Scientist: The target is a YdhG-like domain-containing protein from Actinomycetota.

Target sequence: MGTIDDYLDRLGPEQRAPLQRVVDVARRIAPDAEEGTSYGMPALRLGGRPLIGITASAQHLSVFPFSPAVVEAVAPDLPGFSLSKGTIRFTAEQPVPDAVVERLVTLRRAELEG

Starting minibinder: NEEVLDPANASFSELSKAAERMVYILESGAPLSPSQRRMAESIIAAGERLMKISKDPDEAELTKMMVRAVKKKKKKLEQ

The two are predicted to dock like this:
């Protein structure tokens, strides 16, 4: 049982499901990624470096690609979402679309490889 | 020197790249060289400035998490 699985198990179903979906999509794109912790948050990691991180708060969910360039690249596909330079915020009512998760993970993996 | 940030002018993107590299180094467990120590100190200083001036609370929080990680891992390594 890994760090992300433990984190998700502590969440209520409303928060768990949309975060689990992000993680599931990310694992399909990067099946060699390992669960861990980066900057104190649960994260998928490639070669000891952070691929994506996730968090839940009372107000929203977040995915962190650990790259302002990746957030900027996918921003046109996320109208109506609350974004920062390093963070994509979302909710169970407005989840990050699978295609956007695929794209952000693909871009972040390319950064780590290149 | 591309490894040492200018705390007065470093961008969030520069901080993010430097913090990732520094945490990777710190996680290796080897003692920091003098240049790596200066790099770590510059990351902390740049991050503390960016936290103060950022107008985006998520950017500020992520910056805080990066600074905390570097401080904590550096302190553990130096013990």

Colleague: All structures and binding changes here are predicted by a computational model rather than measured.

Scientist: True or false: A19Y, E20D and E27N, together in binder helix 1, strengthen binding.

Colleague: False; predicted binding gets far weaker. Originally, Ala19 grazes target Tyr39, and Glu27 forms a salt bridge with target Arg45. Glu20 bridges to target Arg108, rests against Pro50 and makes a backbone hydrogen bond with Tyr39. The candidate has no reliable pose. Shorter reach at 20, lost charge at 27 or bulk at 19 could each contribute.

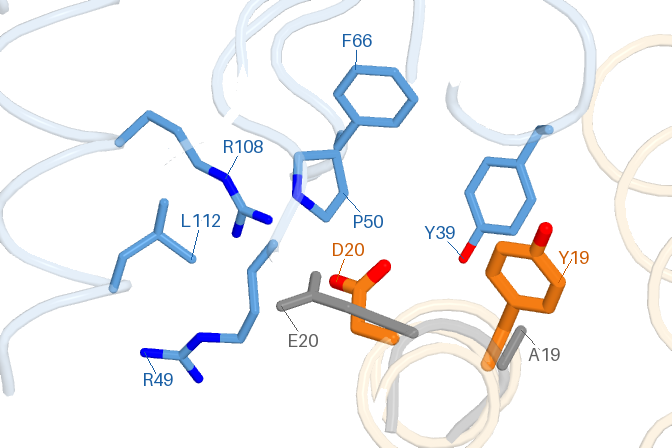
E20D and A19Y laid onto the earlier pose near target Tyr39, Pro50 and Arg108, with old side chains gray, new ones orange and target residues blue. These views use one predicted model apiece and draw its polar contacts as dashes; the text counts only contacts that most of the models share.

Scientist: Would A69T, in helix 3, bind weaker than the running best, or stronger?

Colleague: Stronger, the model predicts, so it becomes the running best. Both alanine and threonine lie against target Tyr39. Threonine adds a methyl and a hydroxyl, which may suit that partly polar ring better.

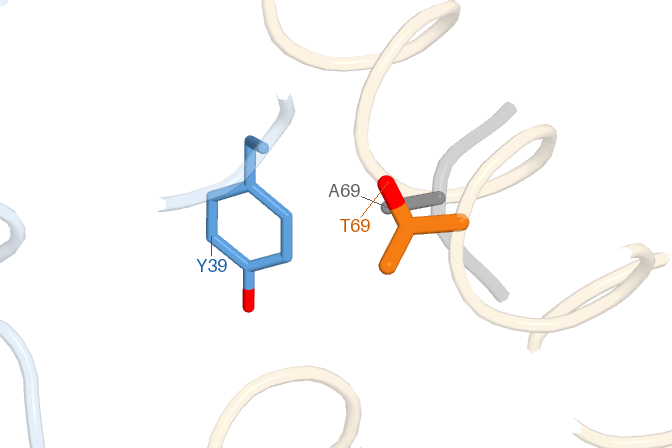
A69T beside target Tyr39.

Scientist: Is E27D, in helix 1, a gain or a loss?

Colleague: Seemingly a wash for predicted binding, so Glu27 stays. Aspartate keeps the charge but is shorter, and the salt bridge to target Arg45 disappears with nothing lasting in its place. That suggests the bridge contributes little.

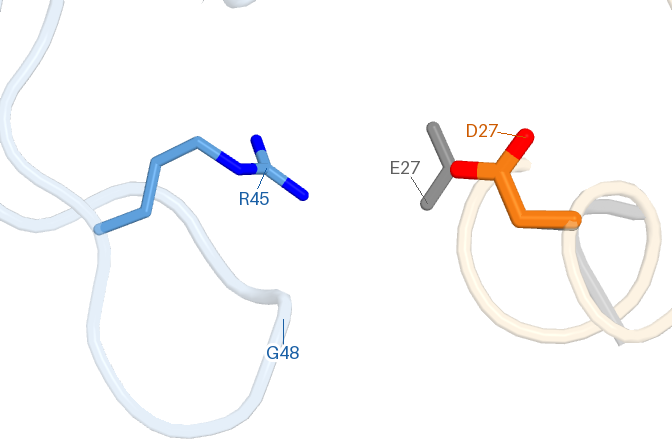
E27D near target Arg45 and Gly48.

Scientist: Report the expected outcome of E59I, in helix 3.

Colleague: Binding is expected to be greatly impaired, and the substitution is dropped. Glu59 only brushes target Lys85, yet with isoleucine the binder cannot be placed confidently. So faint a contact does not explain the loss.

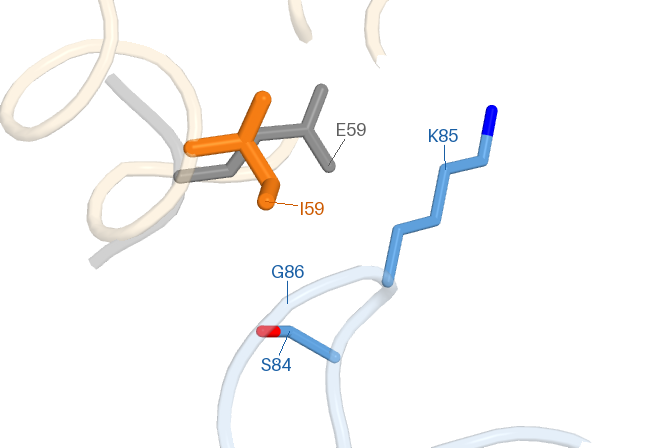
E59I near target Ser84, Lys85 and Gly86.

Scientist: What is the expected affinity change for V23M and Y24S in helix 1, with D58Q in helix 3?

Colleague: A large predicted decrease, so the running best stands. There, Val23 skims target Tyr39, Tyr24 leans on target Arg49, and Asp58 has a hydrogen bond to target His60 and a salt bridge to Arg89. The candidate's pose is uncertain. It loses a ring and a charge while lengthening another side chain, so no single cause can be isolated.

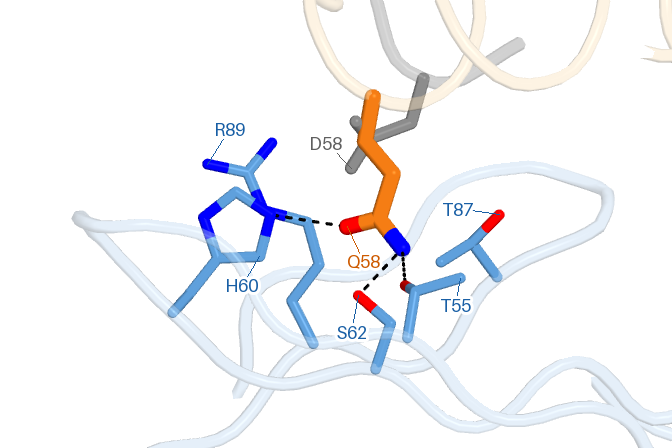
D58Q near target His60, Thr87 and Arg89.

Scientist: True or false: E20K, in helix 1, strengthens binding.

Colleague: False; modelled binding is far weaker, and Glu20 stays. Glutamate engages target Tyr39, Pro50 and Arg108, whereas lysine yields no dependable pose. A positive charge beside Arg108 probably turns attraction into repulsion.

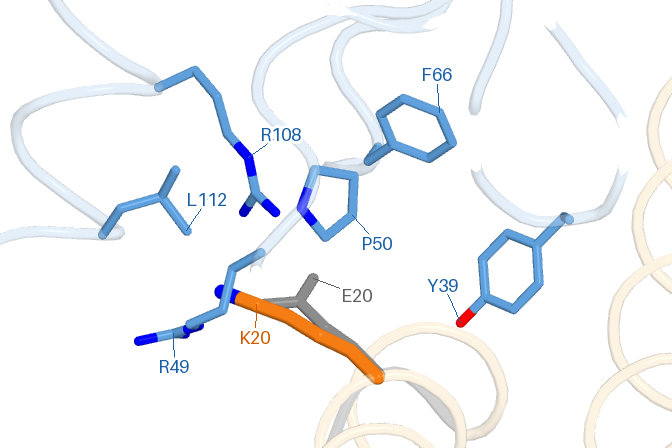
E20K laid onto the earlier pose near target Tyr39, Arg49, Pro50 and Arg108.

Scientist: Would M65R, in helix 3, bind weaker or stronger?

Colleague: Stronger, by prediction, and it joins A69T in the running best. Methionine simply rests against target Tyr39. Arginine keeps that contact and adds hydrogen bonds to the backbone of target Tyr39 and Gly40. Its long stem seems to preserve the packing while its tip supplies donors that methionine lacks.

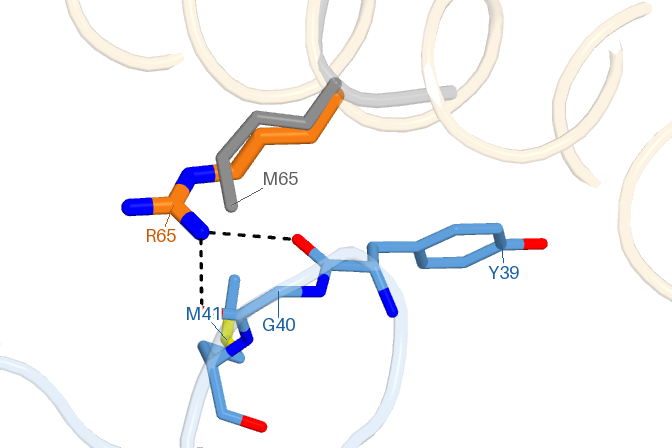
M65R beside target Tyr39, Gly40 and Met41.

Scientist: In your view, is T69L, in helix 3, a gain or a loss?

Colleague: A large predicted loss, so Thr69 remains. Leucine still meets target Tyr39, and binder Leu62 now settles against that ring too. The contacts alone do not explain the result, though leucine may be too bulky here or miss the hydroxyl.

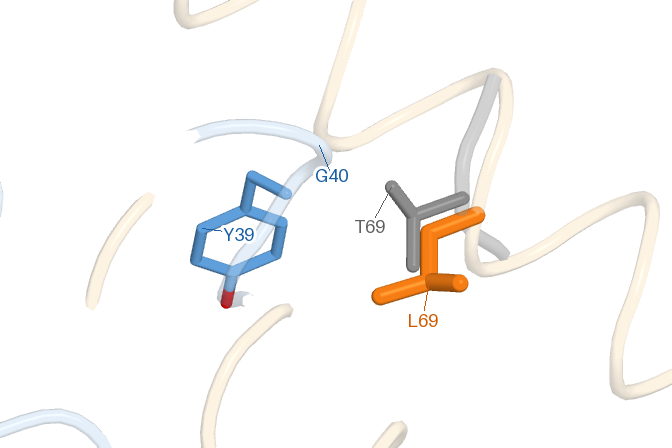
T69L beside target Tyr39 and Gly40.

Scientist: Report the expected outcome of S13W in helix 1, D56W in a loop and L62Y in helix 3.

Colleague: Predicted binding is severely impaired, and none is kept. Beforehand, Asp56 forms a salt bridge with target Arg89, Ser13 grazes target Pro68, and Leu62 lightly touches target Tyr39, Met41, Phe64 and Gly86. Afterwards no convincing pose emerges. The new aromatic rings may crowd the interface, but their effects cannot be separated.

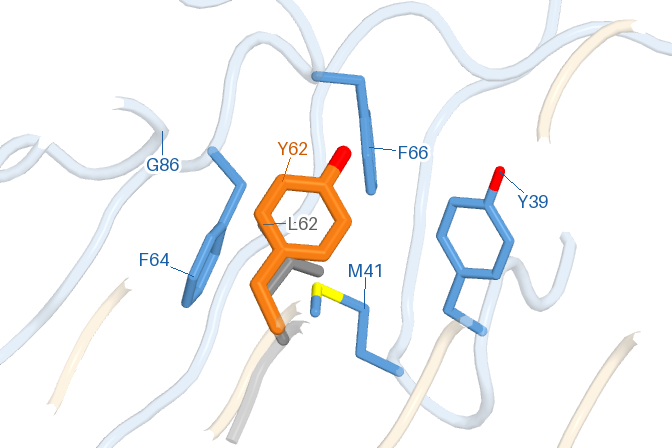
L62Y laid onto the earlier pose near target Tyr39, Met41, Phe64 and Gly86.

Scientist: What affinity change is expected for E59K with M66Y, both in helix 3?

Colleague: A large computed decrease, so both are discarded. Glu59 sits loosely by target Ser84 and Lys85, and Met66 lies against target Tyr39. The candidate has no trustworthy placement. Lysine might repel Lys85, or the rigid tyrosine might fit poorly where methionine can flex.

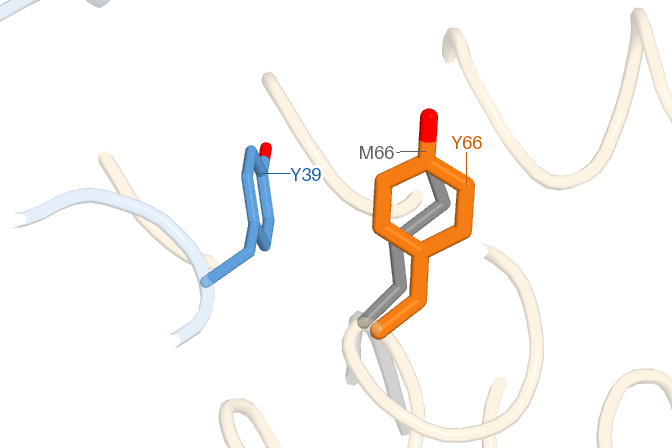
M66Y beside target Tyr39.

Scientist: True or false: L62M with R65V, in helix 3, strengthens binding.

Colleague: False; predicted binding gets much weaker, and the running best is unchanged. Met62 makes firmer contact than leucine with target Tyr39 and Phe64, and binder Glu59 gains a salt bridge to target Lys85. Val65 still touches Tyr39 but loses arginine's hydrogen bonds to the target backbone. That loss plausibly outweighs the gains, although L62M could share the blame.

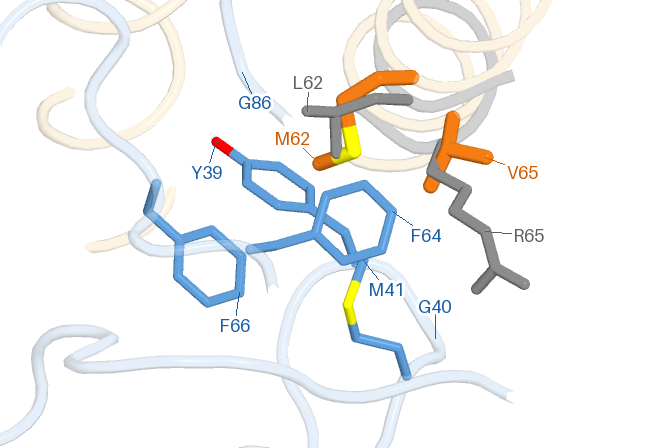
L62M and R65V near target Tyr39, Gly40 and Phe64.

Scientist: Would S16T in helix 1, with M39F in binder helix 2, bind weaker or stronger?

Colleague: Stronger in the model, and both carry forward. Ser16 only skims target Tyr39, Phe66 and Pro68, while Thr16 nestles against Phe66 and Pro68, whose nonpolar surfaces may suit its extra methyl. Binder Asp56 also gains contact with target Ser84. Binder position 39 has no lasting target contact either way, but it could act through the fold, so the credit belongs to the pair.

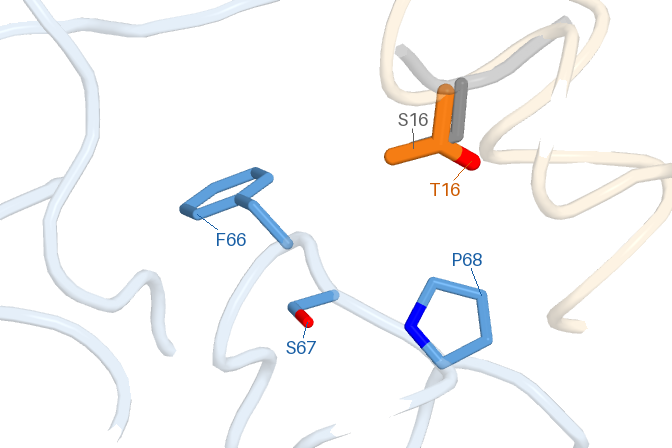
S16T near target Phe66, Ser67 and Pro68.

Scientist: Is S13W alone, in helix 1, a gain or a loss?

Colleague: A heavy loss in predicted binding, so Ser13 stays. Serine rests on target Pro68. Tryptophan reaches target Ala69 as well, but binder Asp56 loses its contact with target Ser84. Perhaps the large ring shifts how the binder sits.

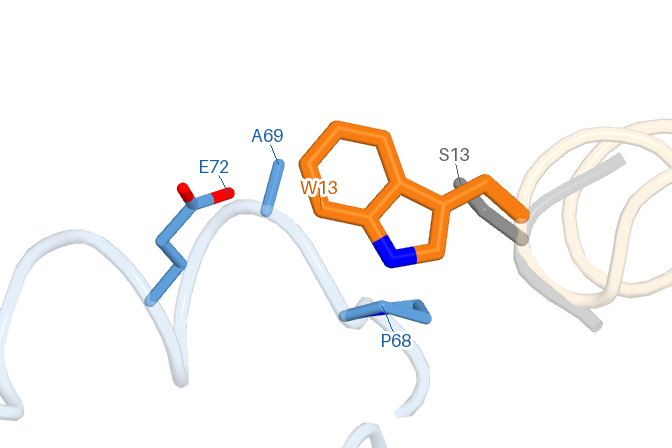
S13W near target Pro68, Ala69 and Glu72.

Scientist: Report the expected outcome of D58A, E59V and K64R, all in helix 3.

Colleague: Binding is expected to improve, and all enter the running best. Asp58 has a hydrogen bond to target His60, contact with Thr87 and a salt bridge to Arg89; Ala58 merely brushes target Ser84, Thr87 and Arg89. Position 59 still grazes target Lys85, and position 64 still has no steady partner. Binder Asp56 trades its Arg89 bridge and Ser84 packing for a hydrogen bond to Ser84, while binder Ser13 loses its packing against target Pro68.

These contacts do not readily explain the gain, and no substitution can take sole credit. In this setting, the acids at 58 and 59 appear dispensable, despite the E59I result.

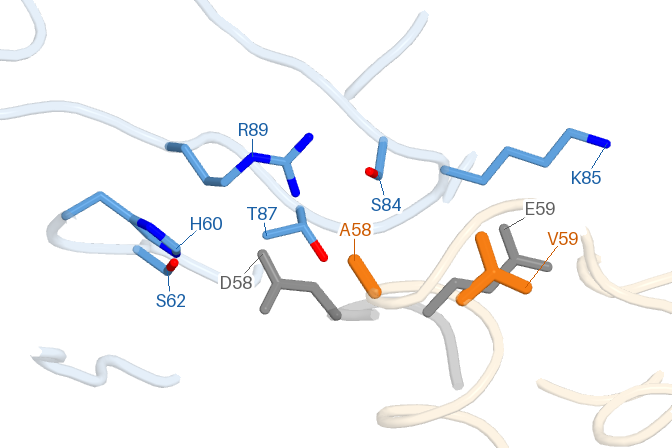
D58A and E59V near target His60, Ser84, Lys85, Thr87 and Arg89.

Scientist: What is the expected affinity change for T69S, in helix 3?

Colleague: None to speak of is predicted, so Thr69 is retained. Serine meets target Tyr39 as threonine does. Since alanine and leucine both fare worse than threonine, a small side chain with a hydroxyl seems preferred, though no hydrogen bond appears.

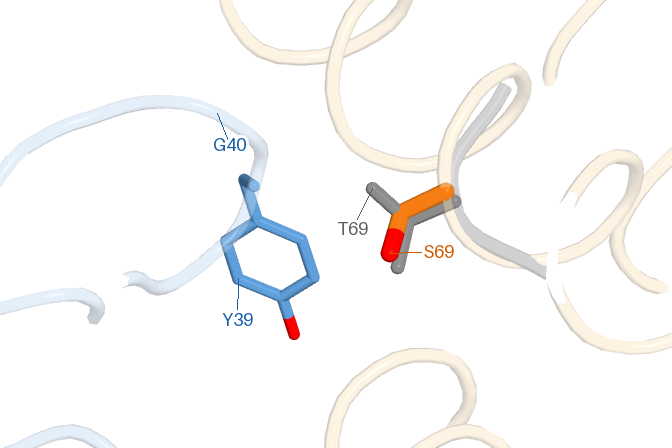
T69S beside target Tyr39 and Gly40.

Scientist: True or false: M22I, in helix 1, strengthens binding.

Colleague: False; computed binding is far weaker, and Met22 stays. Neither residue steadily touches the target, but binder Tyr24 loses its contact with target Arg49. Isoleucine branches close to the backbone and might disturb how the helix sits within the binder.

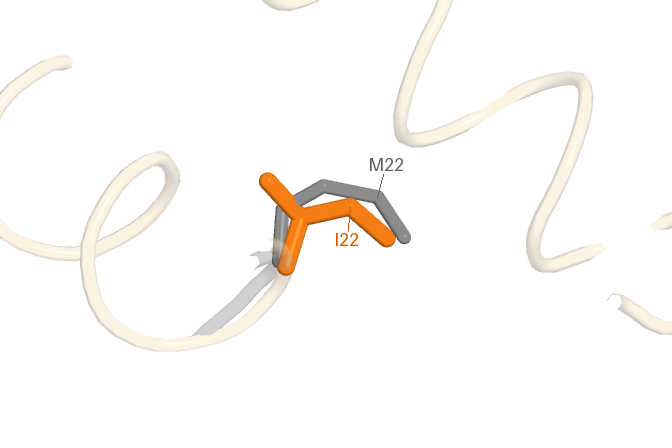
M22I, with no target residue close enough to draw.

Scientist: Would I43T, in helix 2, bind weaker or stronger?

Colleague: Probably neither; predicted binding is roughly equal, and Ile43 remains. Neither side chain holds a target contact, which may be why a smaller, more polar one is tolerated.

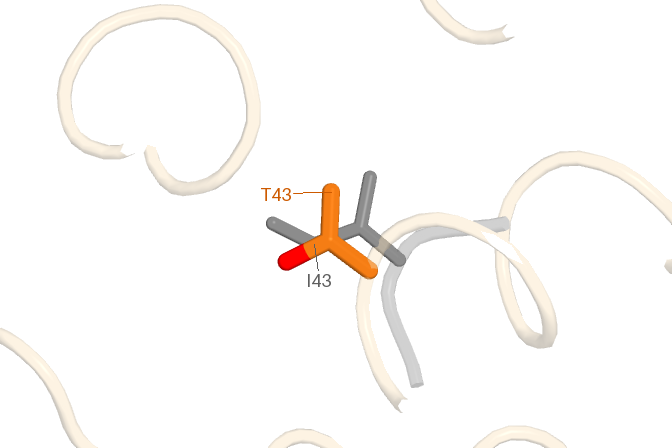
I43T, with no target residue near enough to show.

Scientist: Is Y24F in helix 1, with S33T in a loop, a gain or a loss?

Colleague: Seemingly neither in the prediction, so they are not adopted. Phenylalanine lies against target Arg49 as tyrosine does, suggesting that the ring suffices without its hydroxyl. Binder position 33 has no stable target contact before or after.

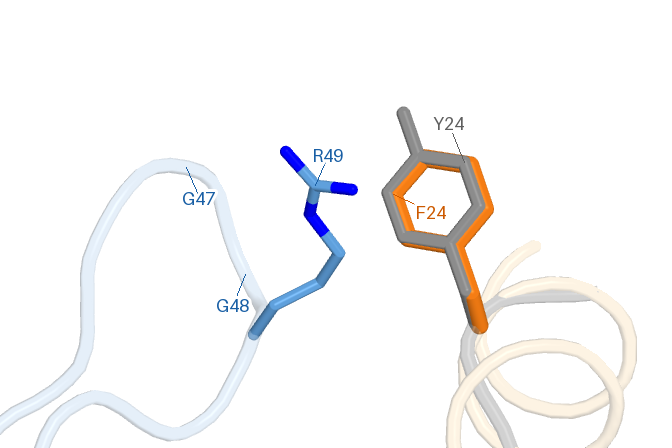
Y24F near target Gly47, Gly48 and Arg49.

Scientist: Which design is best overall?

Colleague: The one carrying S16T, M39F, D58A, E59V, K64R, M65R and A69T. It is predicted to bind far better than the start, with a confidently modelled interface.

Final sequence: NEEVLDPANASFSELTKAAERMVYILESGAPLSPSQRRFAESIIAAGERLMKISKDPAVAELTRRMVRTVKKKKKKLEQ

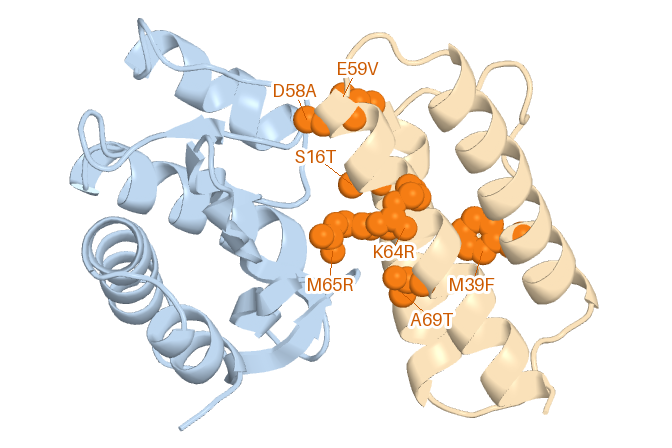
The final complex, with the target pale blue, the binder pale orange and side chains that differ from the start as orange spheres.

Scientist: What does this target want from a binder?

Colleague: The predictions favor surrounding target Tyr39 from helix 3. That means arginine at binder position 65, lying against target Tyr39 and Met41 and hydrogen bonding to the Tyr39 and Gly40 backbone, with Met66 alongside and threonine or serine at 69.

In helix 1, they favor Glu20, which also bonds to target Tyr39 and pairs with Arg49 and Arg108, and an aromatic ring at 24 against Arg49. Binder Thr16 and the never-varied Phe12 cover target Pro68, and the binder's loop residue Asp56 bonds to target Ser84. Salt bridges to target Arg45 and Arg89 look optional.

They disfavor lysine at binder position 20, tryptophan at 13, leucine at 69, and isoleucine at 22 or, as a lone substitution, at 59. Added contacts do not guarantee better predicted binding, and even a residue away from the target can matter.